# Nanobody variants against a Caulobacter DUF2188 domain-containing protein

The target is a DUF2188 domain-containing protein from Caulobacter.

Target sequence: MSDAAHCQRIEIAHVPDGWVVTEDGRLAGFFDSAETAYKRALAICGELFERGVPSRVYELPALA

Starting nanobody, numbered sequentially along the chain: QVQLQESGGGLVQAGGSLRLSCAASGSKRPFLIMDWDRQAPGKQRELVATIFANGYANYADSVKGRFTISRDNAKNTVYLQMNSLKPEDTAVYYCNAAEVRSSSNFDEYWGQGTQVTVSS

Folding the sequences together gives this model.
């Protein structure tokens, strides 16, 4: 394995019209609730885990 | 029709600063996410910085502390302030924006790129 210590970042952000999920900075979903956004993020984690790719979910803070 | 126009690239000495701008026109909705990527010759395109519609920003480890992304939602414009530039930052910098059509369908838009060259 080419074992970079690289861990894919899966991010959940609350934006004015809903919740955004990104995978390594690329848009991976847009939802009208935090619950569905988290479910999407966890599904992505599961898929990466099945391929042996480490990942981590971050909920990004609101800024005002 | 959405168009992204990048500006602010150029030649600068190591330790110097540049500010890139990317203005979006033709959008019917605010972008959920805007970012800057870069690509050096012979390398894969690399995500540099991302900014969300709520203003939260994220950075590649290689630029953290030196680069700052910001956006003006009223103008649909994203900026990249690049300080303490190194020769390793030499690349074509691309602006990207994503607009949602549905929960699984997104339109992505890219600018044509602006060259940043950092000499030692």
């Amino acid at each position: 394995m080419s074992d970079a210590a690289h861990c894919q970042r899966i991010e959940i952000a609350h934006v004015p019209d809903g919740w955004v999920v990104t995978e390594d900075g690329r848009l991976a979903g847009f939802f009208d609730s935090a619950e569905t956004a988290y479910k999407r993020a966890l599904a992505i984690c599961g898929e990466l885990f099945e391929r042996g790719v480490p990942s981590r979910v971050y909920e990004l803070p609101a800024l005002a | 029709q959405v168009q992204l126009q990048e500006s602010g690239g150029g030649l600068v000495q190591a330790g110097g600063s540049l500010r890139l701008s990317c203005a979006a026109s033709g959008s019917k909705r605010p972008f959920l996410i805007m970012d800057w990527d870069r690509q050096a010759p012979g390398k894969q395109r690399e995500l540099v910085a991302t900014i969300f519609a709520n203003g939260y920003a994220n950075y590649a480890d290689s630029v953290k502390g030196r680069f700052t992304i910001s956006r003006d939602n009223a103008k649909n414009t994203v900026y990249l302030q690049m300080n303490s530039l190194k020769p390793e930052d030499t690349a074509v910098y691309y602006c990207n924006a994503a607009e949602v059509r549905s929960s699984s369908n997104f339109d992505e838009y890219w600018g044509q790129g602006t060259q940043v060259t950092v000499s030692s």

Structures and binding changes alike are computed, not measured, with each outcome reflecting how a structure prediction model rates the variant's interface.

## 1. F52Y/S103V

F52Y in CDR2 and S103V in CDR3 together leave computed binding about where it was. The binder's F52 lies against target A13, V20, T22 and L60. Tyrosine keeps most of that patch and adds hydrogen bonds to target E11 and T22, but loses V20. At binder position 103, a backbone hydrogen bond with target F30 gives way to side-chain contact with target D32. These gains and losses may cancel, and the starting design remains the parent sequence.

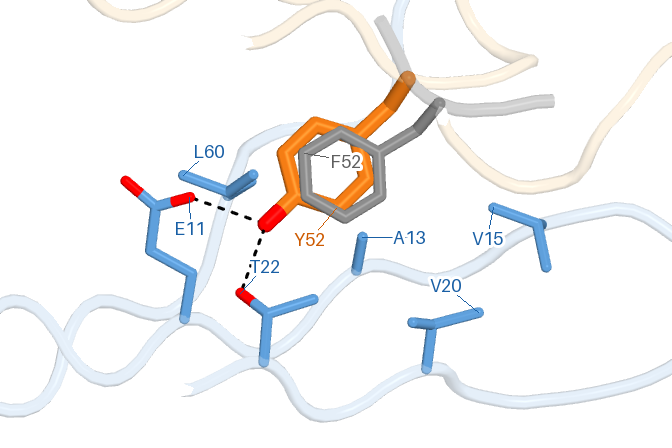
F52Y beside target E11, A13, V20, T22 and L60, with the old side chain in gray, the new one in orange and target residues in blue. The close-ups each come from a single predicted structure, whose polar contacts are dashed; a bond that most other predictions lack is treated as absent in the text.

## 2. L32E/N58F

The variant carrying L32E in CDR1 and N58F in CDR2 ranks lower than the parent sequence. The binder's L32 rests on hydrophobic target residues V20 and F30, while its N58 hydrogen-bonds to target E11. The variant cannot be placed reliably, so its contacts are unknown. Glutamate would put a charge against a nonpolar surface, and phenylalanine cannot make the hydrogen bond. Either could be responsible, and neither is kept.

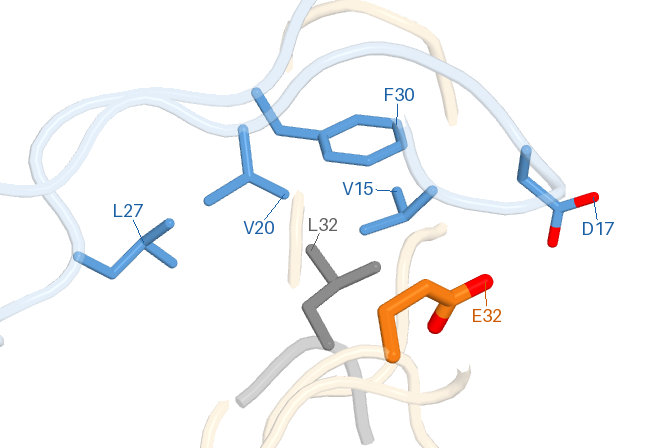
L32E with target V15, D17, V20, L27 and F30.

## 3. V100Y/S103W

With V100Y/S103W, both in CDR3, the variant scores level with the parent sequence. Tyrosine at binder position 100 contacts target F30, just as valine does. Tryptophan at 103 spreads across target F30, F31 and D32, where serine has a backbone hydrogen bond to F30. There seems to be room for large rings here, but covering more surface brings no predicted gain. The parent sequence stays the same.

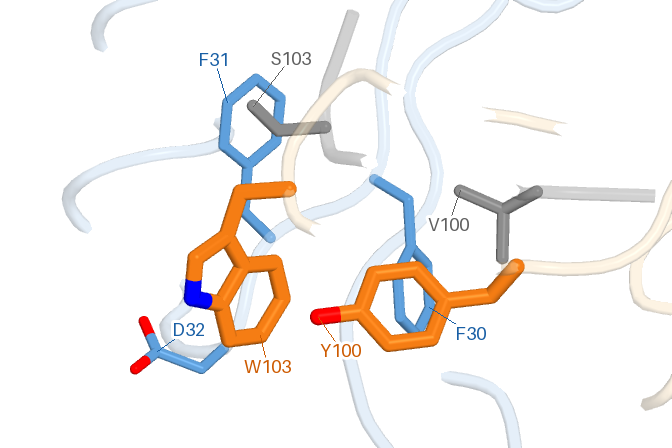
V100Y and S103W with target F30, F31 and D32.

## 4. I33L

I33L, in CDR1, makes no appreciable difference to predicted binding. The binder's isoleucine only grazes target T22, G25 and L27, whereas leucine settles against L27. The two side chains match in size and hydrophobicity, so moving the branch point probably changes too little to matter here. The substitution is set aside.

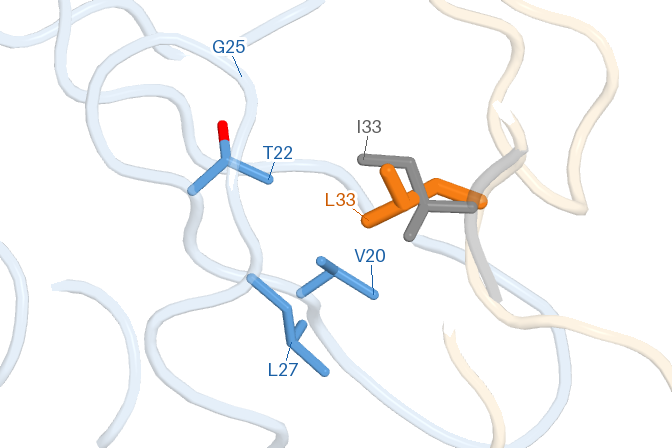
I33L with target V20, T22, G25 and L27.

## 5. F106W

Computed binding goes up with F106W in CDR3. The binder's phenylalanine lies along target L27, A28 and G29. Tryptophan keeps L27 and G29 and trades A28 for F30. Glycine has no side chain, so target G29 leaves a flat stretch of strand that suits a ring, and the longer indole may help by reaching the aromatic F30 beyond it.

The gain comes even though binder D35 loses its salt bridge to target R26, which suggests that this pairing is dispensable. The variant becomes the parent sequence.

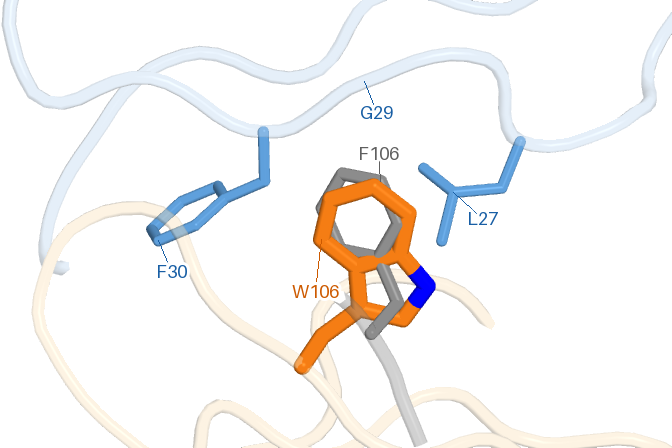
F106W with target L27, G29 and F30, the old binder superimposed on the new pose.

## 6. S103R/W106Y

The CDR3 pair S103R/W106Y scores above the parent sequence. Tyrosine at binder position 106 covers the same target residues as tryptophan: L27, G29 and F30. At 103, serine's hydrogen bond to target D32 disappears, and arginine only brushes target F30, F31 and D32.

A positive charge near that aspartate might be favorable, but no salt bridge is seen. The contacts do not explain the gain, and neither substitution can be credited alone. Both are carried forward.

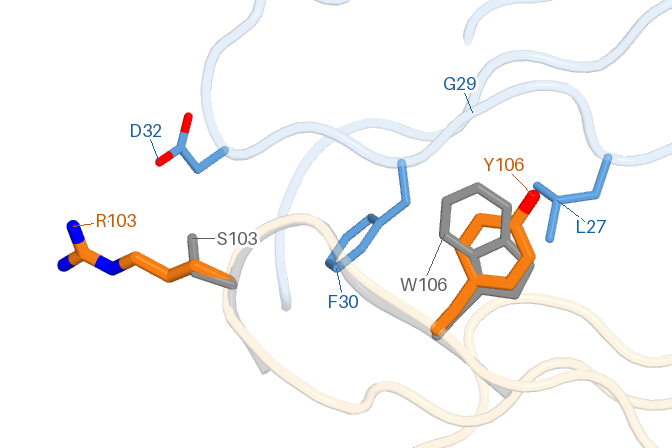
S103R and W106Y with target L27, G29, F30 and D32.

## 7. L32Y

L32Y is predicted to impair binding severely. In the parent sequence, this CDR1 leucine sits against target V20 and F30, but with tyrosine the model finds no dependable binding arrangement. Because this is a single substitution, the loss belongs to position 32. The site probably needs a compact nonpolar side chain, a requirement that would also fit the result with glutamate in variant 2. Leucine stays.

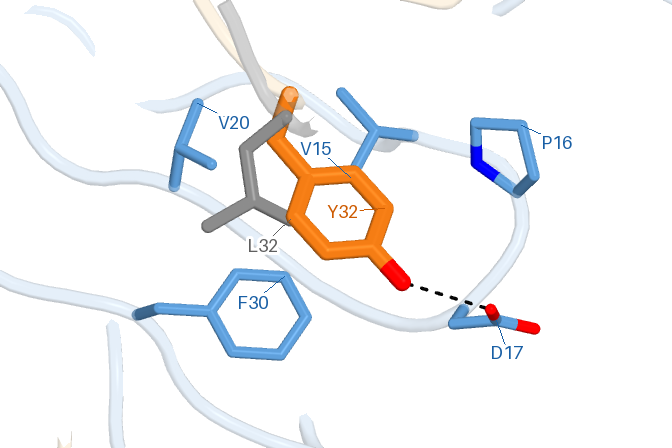
L32Y with target V15, P16, D17, V20 and F30.

## 8. N105S

N105S, in CDR3, ranks higher than the parent sequence. Both asparagine and serine make only glancing contact with target F30, so the visible differences lie elsewhere: binder I33 now meets target L27, and binder Y56 meets target L63. The smaller side chain may let the nanobody seat itself a little differently, bringing these hydrophobic surfaces together. N105S joins the parent sequence.

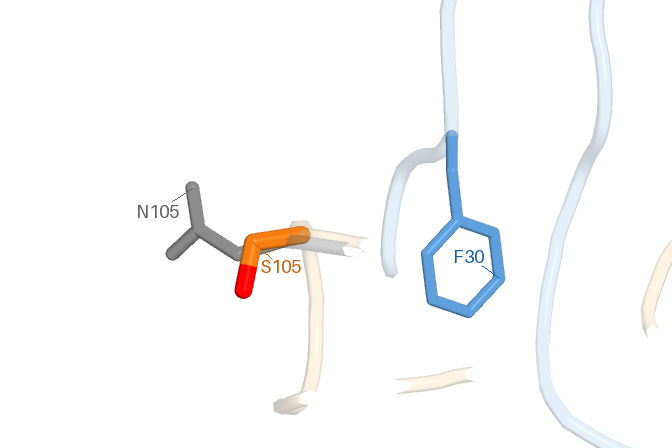
N105S next to target F30.

## 9. K28I/S102G

Combining K28I in CDR1 with S102G in CDR3 has no clear effect on computed binding. Neither lysine nor isoleucine at binder position 28 engages the target consistently, and both serine and glycine at 102 merely skim target F30. Binder Y106 loses contact with target G29, without an evident cost. Both substitutions lie at the margin of the interface, which may be why they are tolerated. Neither is adopted.

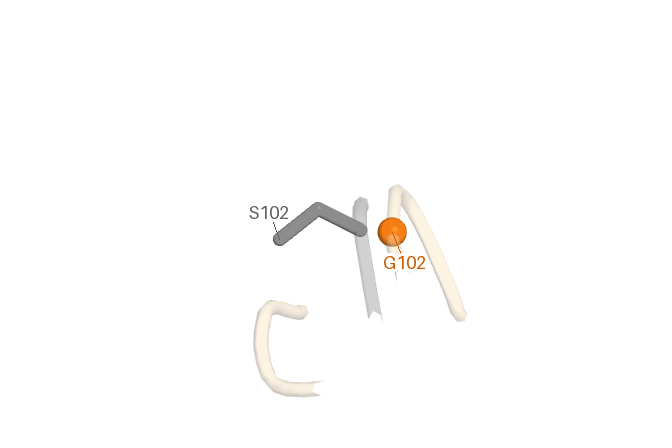
S102G, with no target residue near enough to be drawn.

## 10. L32F/Y106D

Computed binding falls sharply for L32F/Y106D. The substitutions alter two hydrophobic contacts that converge on target F30: binder L32 also touches target V20, and binder Y106 also covers target L27 and G29. No trustworthy complex emerges for the variant.

Phenylalanine at 32 resembles the tyrosine of variant 7 and may be similarly hard to accommodate. Aspartate at 106 replaces a broad ring with a small charged group. Their effects cannot be separated, and the parent sequence is retained.

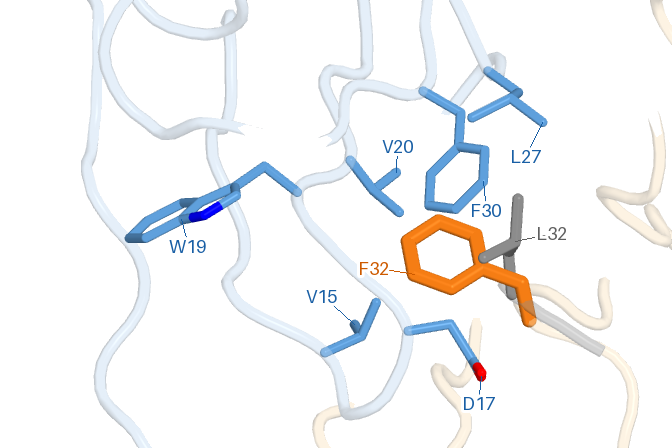
L32F with target V15, D17, W19, V20, L27 and F30, the variant superimposed on the earlier design's pose.

## 11. S102Y

The S102Y variant scores below the parent sequence. Serine at this CDR3 position lightly touches target F30, but tyrosine finds no lasting partner on the target. Elsewhere, binder S104 gains a hydrogen bond to the backbone of target D32, while binder I33 loses contact with target L27. Since glycine is tolerated here in variant 9, the ring's bulk may be shifting the loop without adding useful contact of its own. Serine is kept.

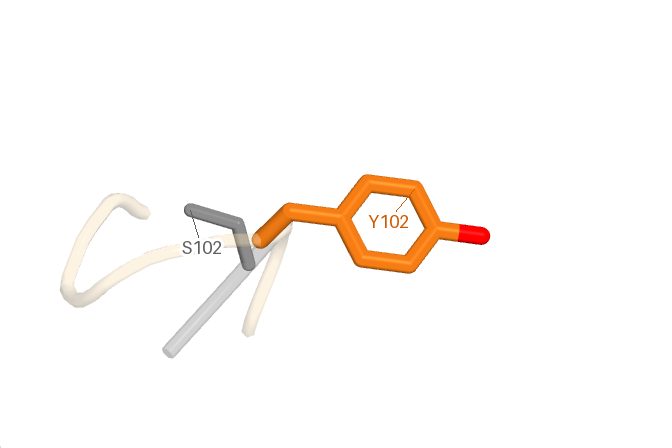
S102Y, with no target residue within drawing range.

## 12. F52I

F52I ranks about even with the parent sequence. Of the target residues beneath the binder's phenylalanine (A13, V20, T22 and L60), isoleucine retains only A13. Its CDR2 neighbors also change: N54 loses a hydrogen bond to the backbone of target H14, and Y56 loses target P61 and L63. Binder T50 gains contact with target G25.

The contacts do not explain why so much loss costs so little, but a ring appears not to be essential at position 52. With no predicted gain, F52 stays.

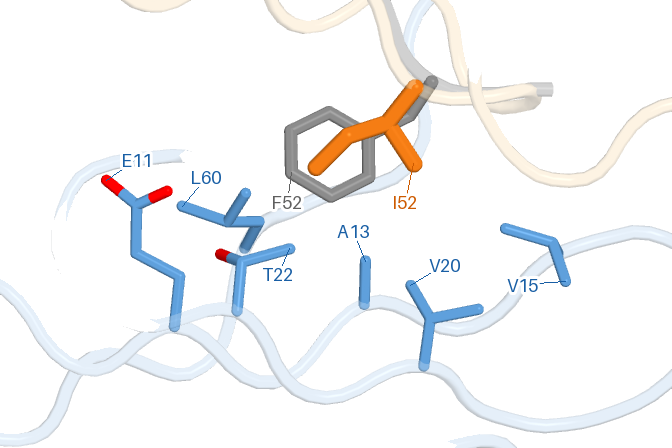
F52I with target E11, A13, V15, V20, T22 and L60.

## 13. N58L/Y106G

N58L/Y106G ranks far lower than the parent sequence. Leucine cannot reproduce the hydrogen bond from binder N58 to target E11, and glycine removes the whole side chain that covers target L27, G29 and F30. The variant's position on the target is too uncertain to read new contacts. As in variant 10, a large drop accompanies removal of the ring at 106, though again a second substitution shares the possible blame. Both are discarded.

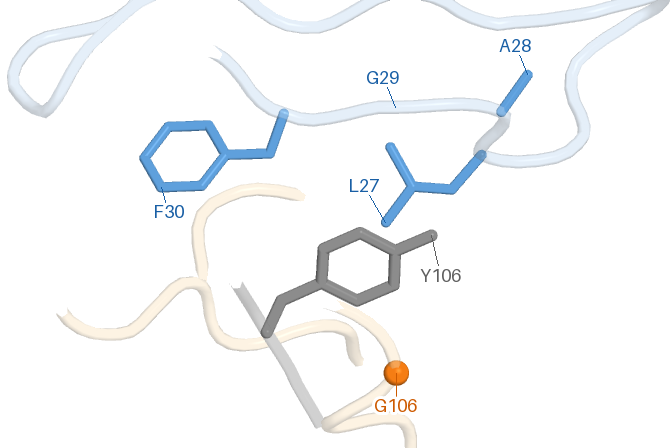
Y106G with target L27, A28, G29 and F30, the variant overlaid on the earlier design's pose.

## 14. I33L/N58T

Together, I33L and N58T are predicted to improve binding. Binder position 33 goes from firm contact with target L27 to light contact with target V20, T22 and L27. At 58, the hydrogen bond to target E11 is lost, and threonine only skims target E11 and L60. Binder F52 also loses target V20.

These looser contacts do not account for the gain. I33L alone is neutral in variant 4, but that is on an earlier parent sequence, so N58T cannot simply take the credit. The result does suggest that the hydrogen bond to target E11 is optional. Both substitutions enter the parent sequence.

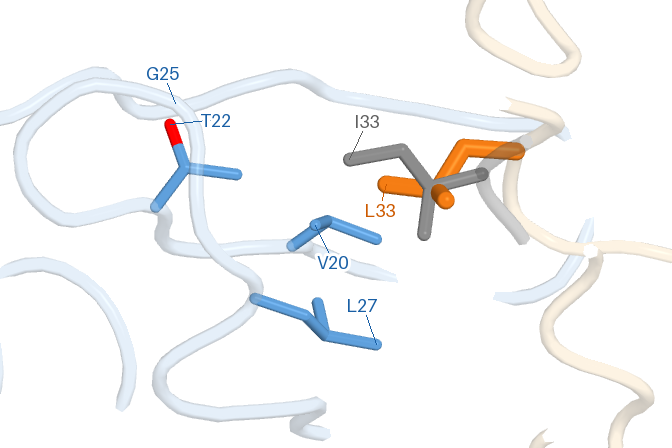
I33L with target V20, T22, G25 and L27.

## 15. F52W/Y56R

With F52W/Y56R in CDR2, computed binding goes down steeply. In the parent sequence, binder F52 contacts target A13, T22 and L60, and binder Y56 lies against target L60, P61 and L63. The model cannot settle on a placement for the variant.

Position 52 tolerates tyrosine and isoleucine in earlier variants, but tryptophan may be too large. Arginine at 56 would also bring a charge to a nonpolar stretch of the target. Either or both could explain the drop, and the pair is rejected.

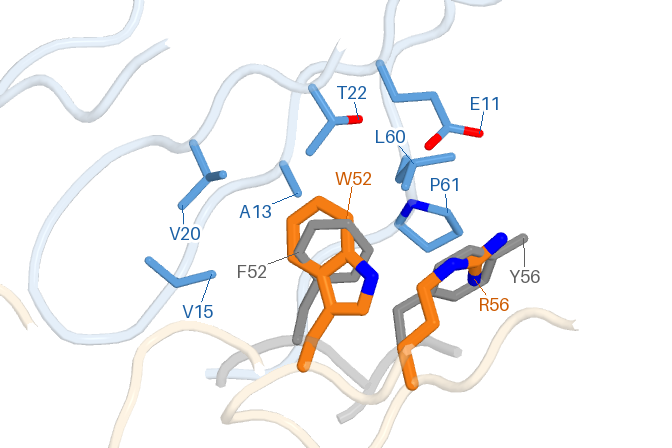
F52W and Y56R with target E11, A13, V15, V20, T22, L60 and P61.

## 16. S104G

S104G scores far below the parent sequence. Serine and glycine at this CDR3 position both make only slight contact with target F30 and F31, and the one contact lost is between binder P30 and target D17. That seems too little to explain so large a drop. Glycine allows more backbone freedom, so serine may help hold this part of the loop in shape. S104 is retained.

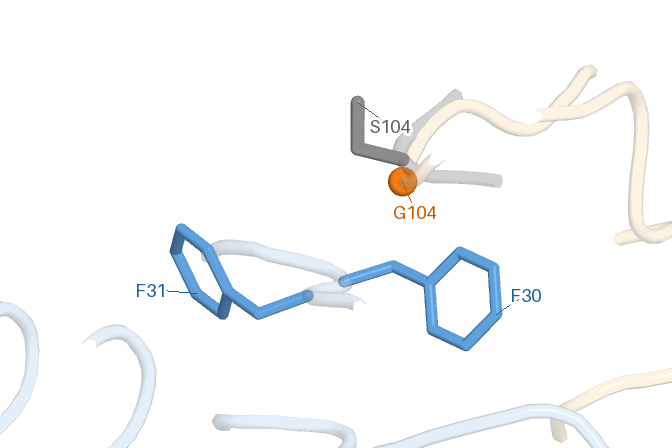
S104G beside target F30 and F31.

## 17. V100S/R103N

The CDR3 substitutions V100S/R103N are predicted to impair binding. The binder's V100 rests against target D17 and F30. Serine keeps F30 and forms a hydrogen bond to D17. Asparagine at 103 loses even the faint contact that arginine has with target F30, F31 and D32, and binder P30 again parts from target D17.

The new hydrogen bond may not make up for the smaller nonpolar surface at 100 or the lost charge at 103, though the two cannot be told apart. The parent sequence is unchanged.

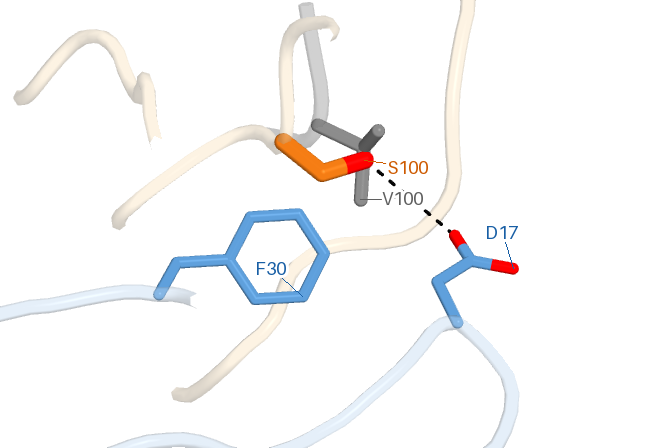
V100S with target D17 and F30.

## The final design

The best design is variant 14, which carries I33L/N58T/S103R/N105S/F106Y relative to the start. It ranks far higher than the starting nanobody, and its predicted interface is moderately confident.

Final sequence: QVQLQESGGGLVQAGGSLRLSCAASGSKRPFLLMDWDRQAPGKQRELVATIFANGYATYADSVKGRFTISRDNAKNTVYLQMNSLKPEDTAVYYCNAAEVRSRSSYDEYWGQGTQVTVSS

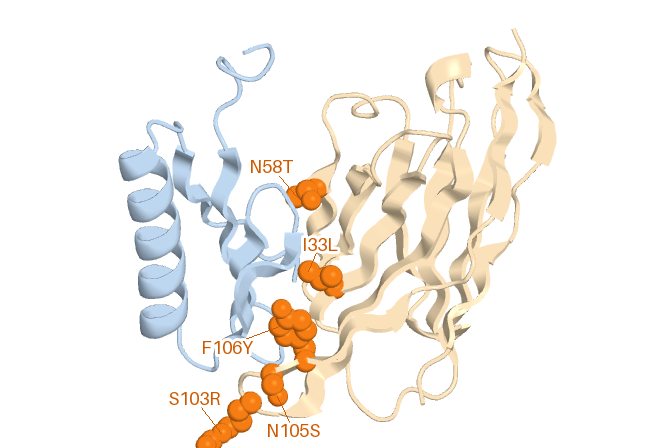
The whole final complex, with the target in pale blue, the binder in pale orange and side chains that differ from the start as orange spheres.

## What this target wants from a binder

The predictions favor hydrophobic coverage of the target strands around V20, L27 and F30. Binder position 32 does best with leucine against target V20 and F30. Position 106 favors a ring spanning target L27 and F30, with tyrosine or tryptophan present in every improved design. Binder V100 adds contact with target D17 and F30, and binder P30 also meets D17.

CDR2 carries the other side of the interface. Position 52 accepts phenylalanine, tyrosine or isoleucine near target A13, and binder Y56 covers target L60, P61 and L63. Binder A53 and N54 meet target V15, with N54 also hydrogen-bonding to the target backbone at H14, P61 and L63. In the framework, D37 pairs with target R26 and L47 touches target G25, although none of these last four binder positions is varied.

At the rim, the predictions favor serine at binder positions 104 and 105 and a small residue at 102. They argue against tyrosine at 32 or 102 and glycine at 104. Paired substitutions also caution against a charge or another ring at 32, removing the ring at 106, large hydrophobic residues at 58, and combining tryptophan at 52 with arginine at 56. Extra hydrogen bonds alone are a poor guide here: several variants gain one without ranking higher, while others lose one and still improve in computed binding.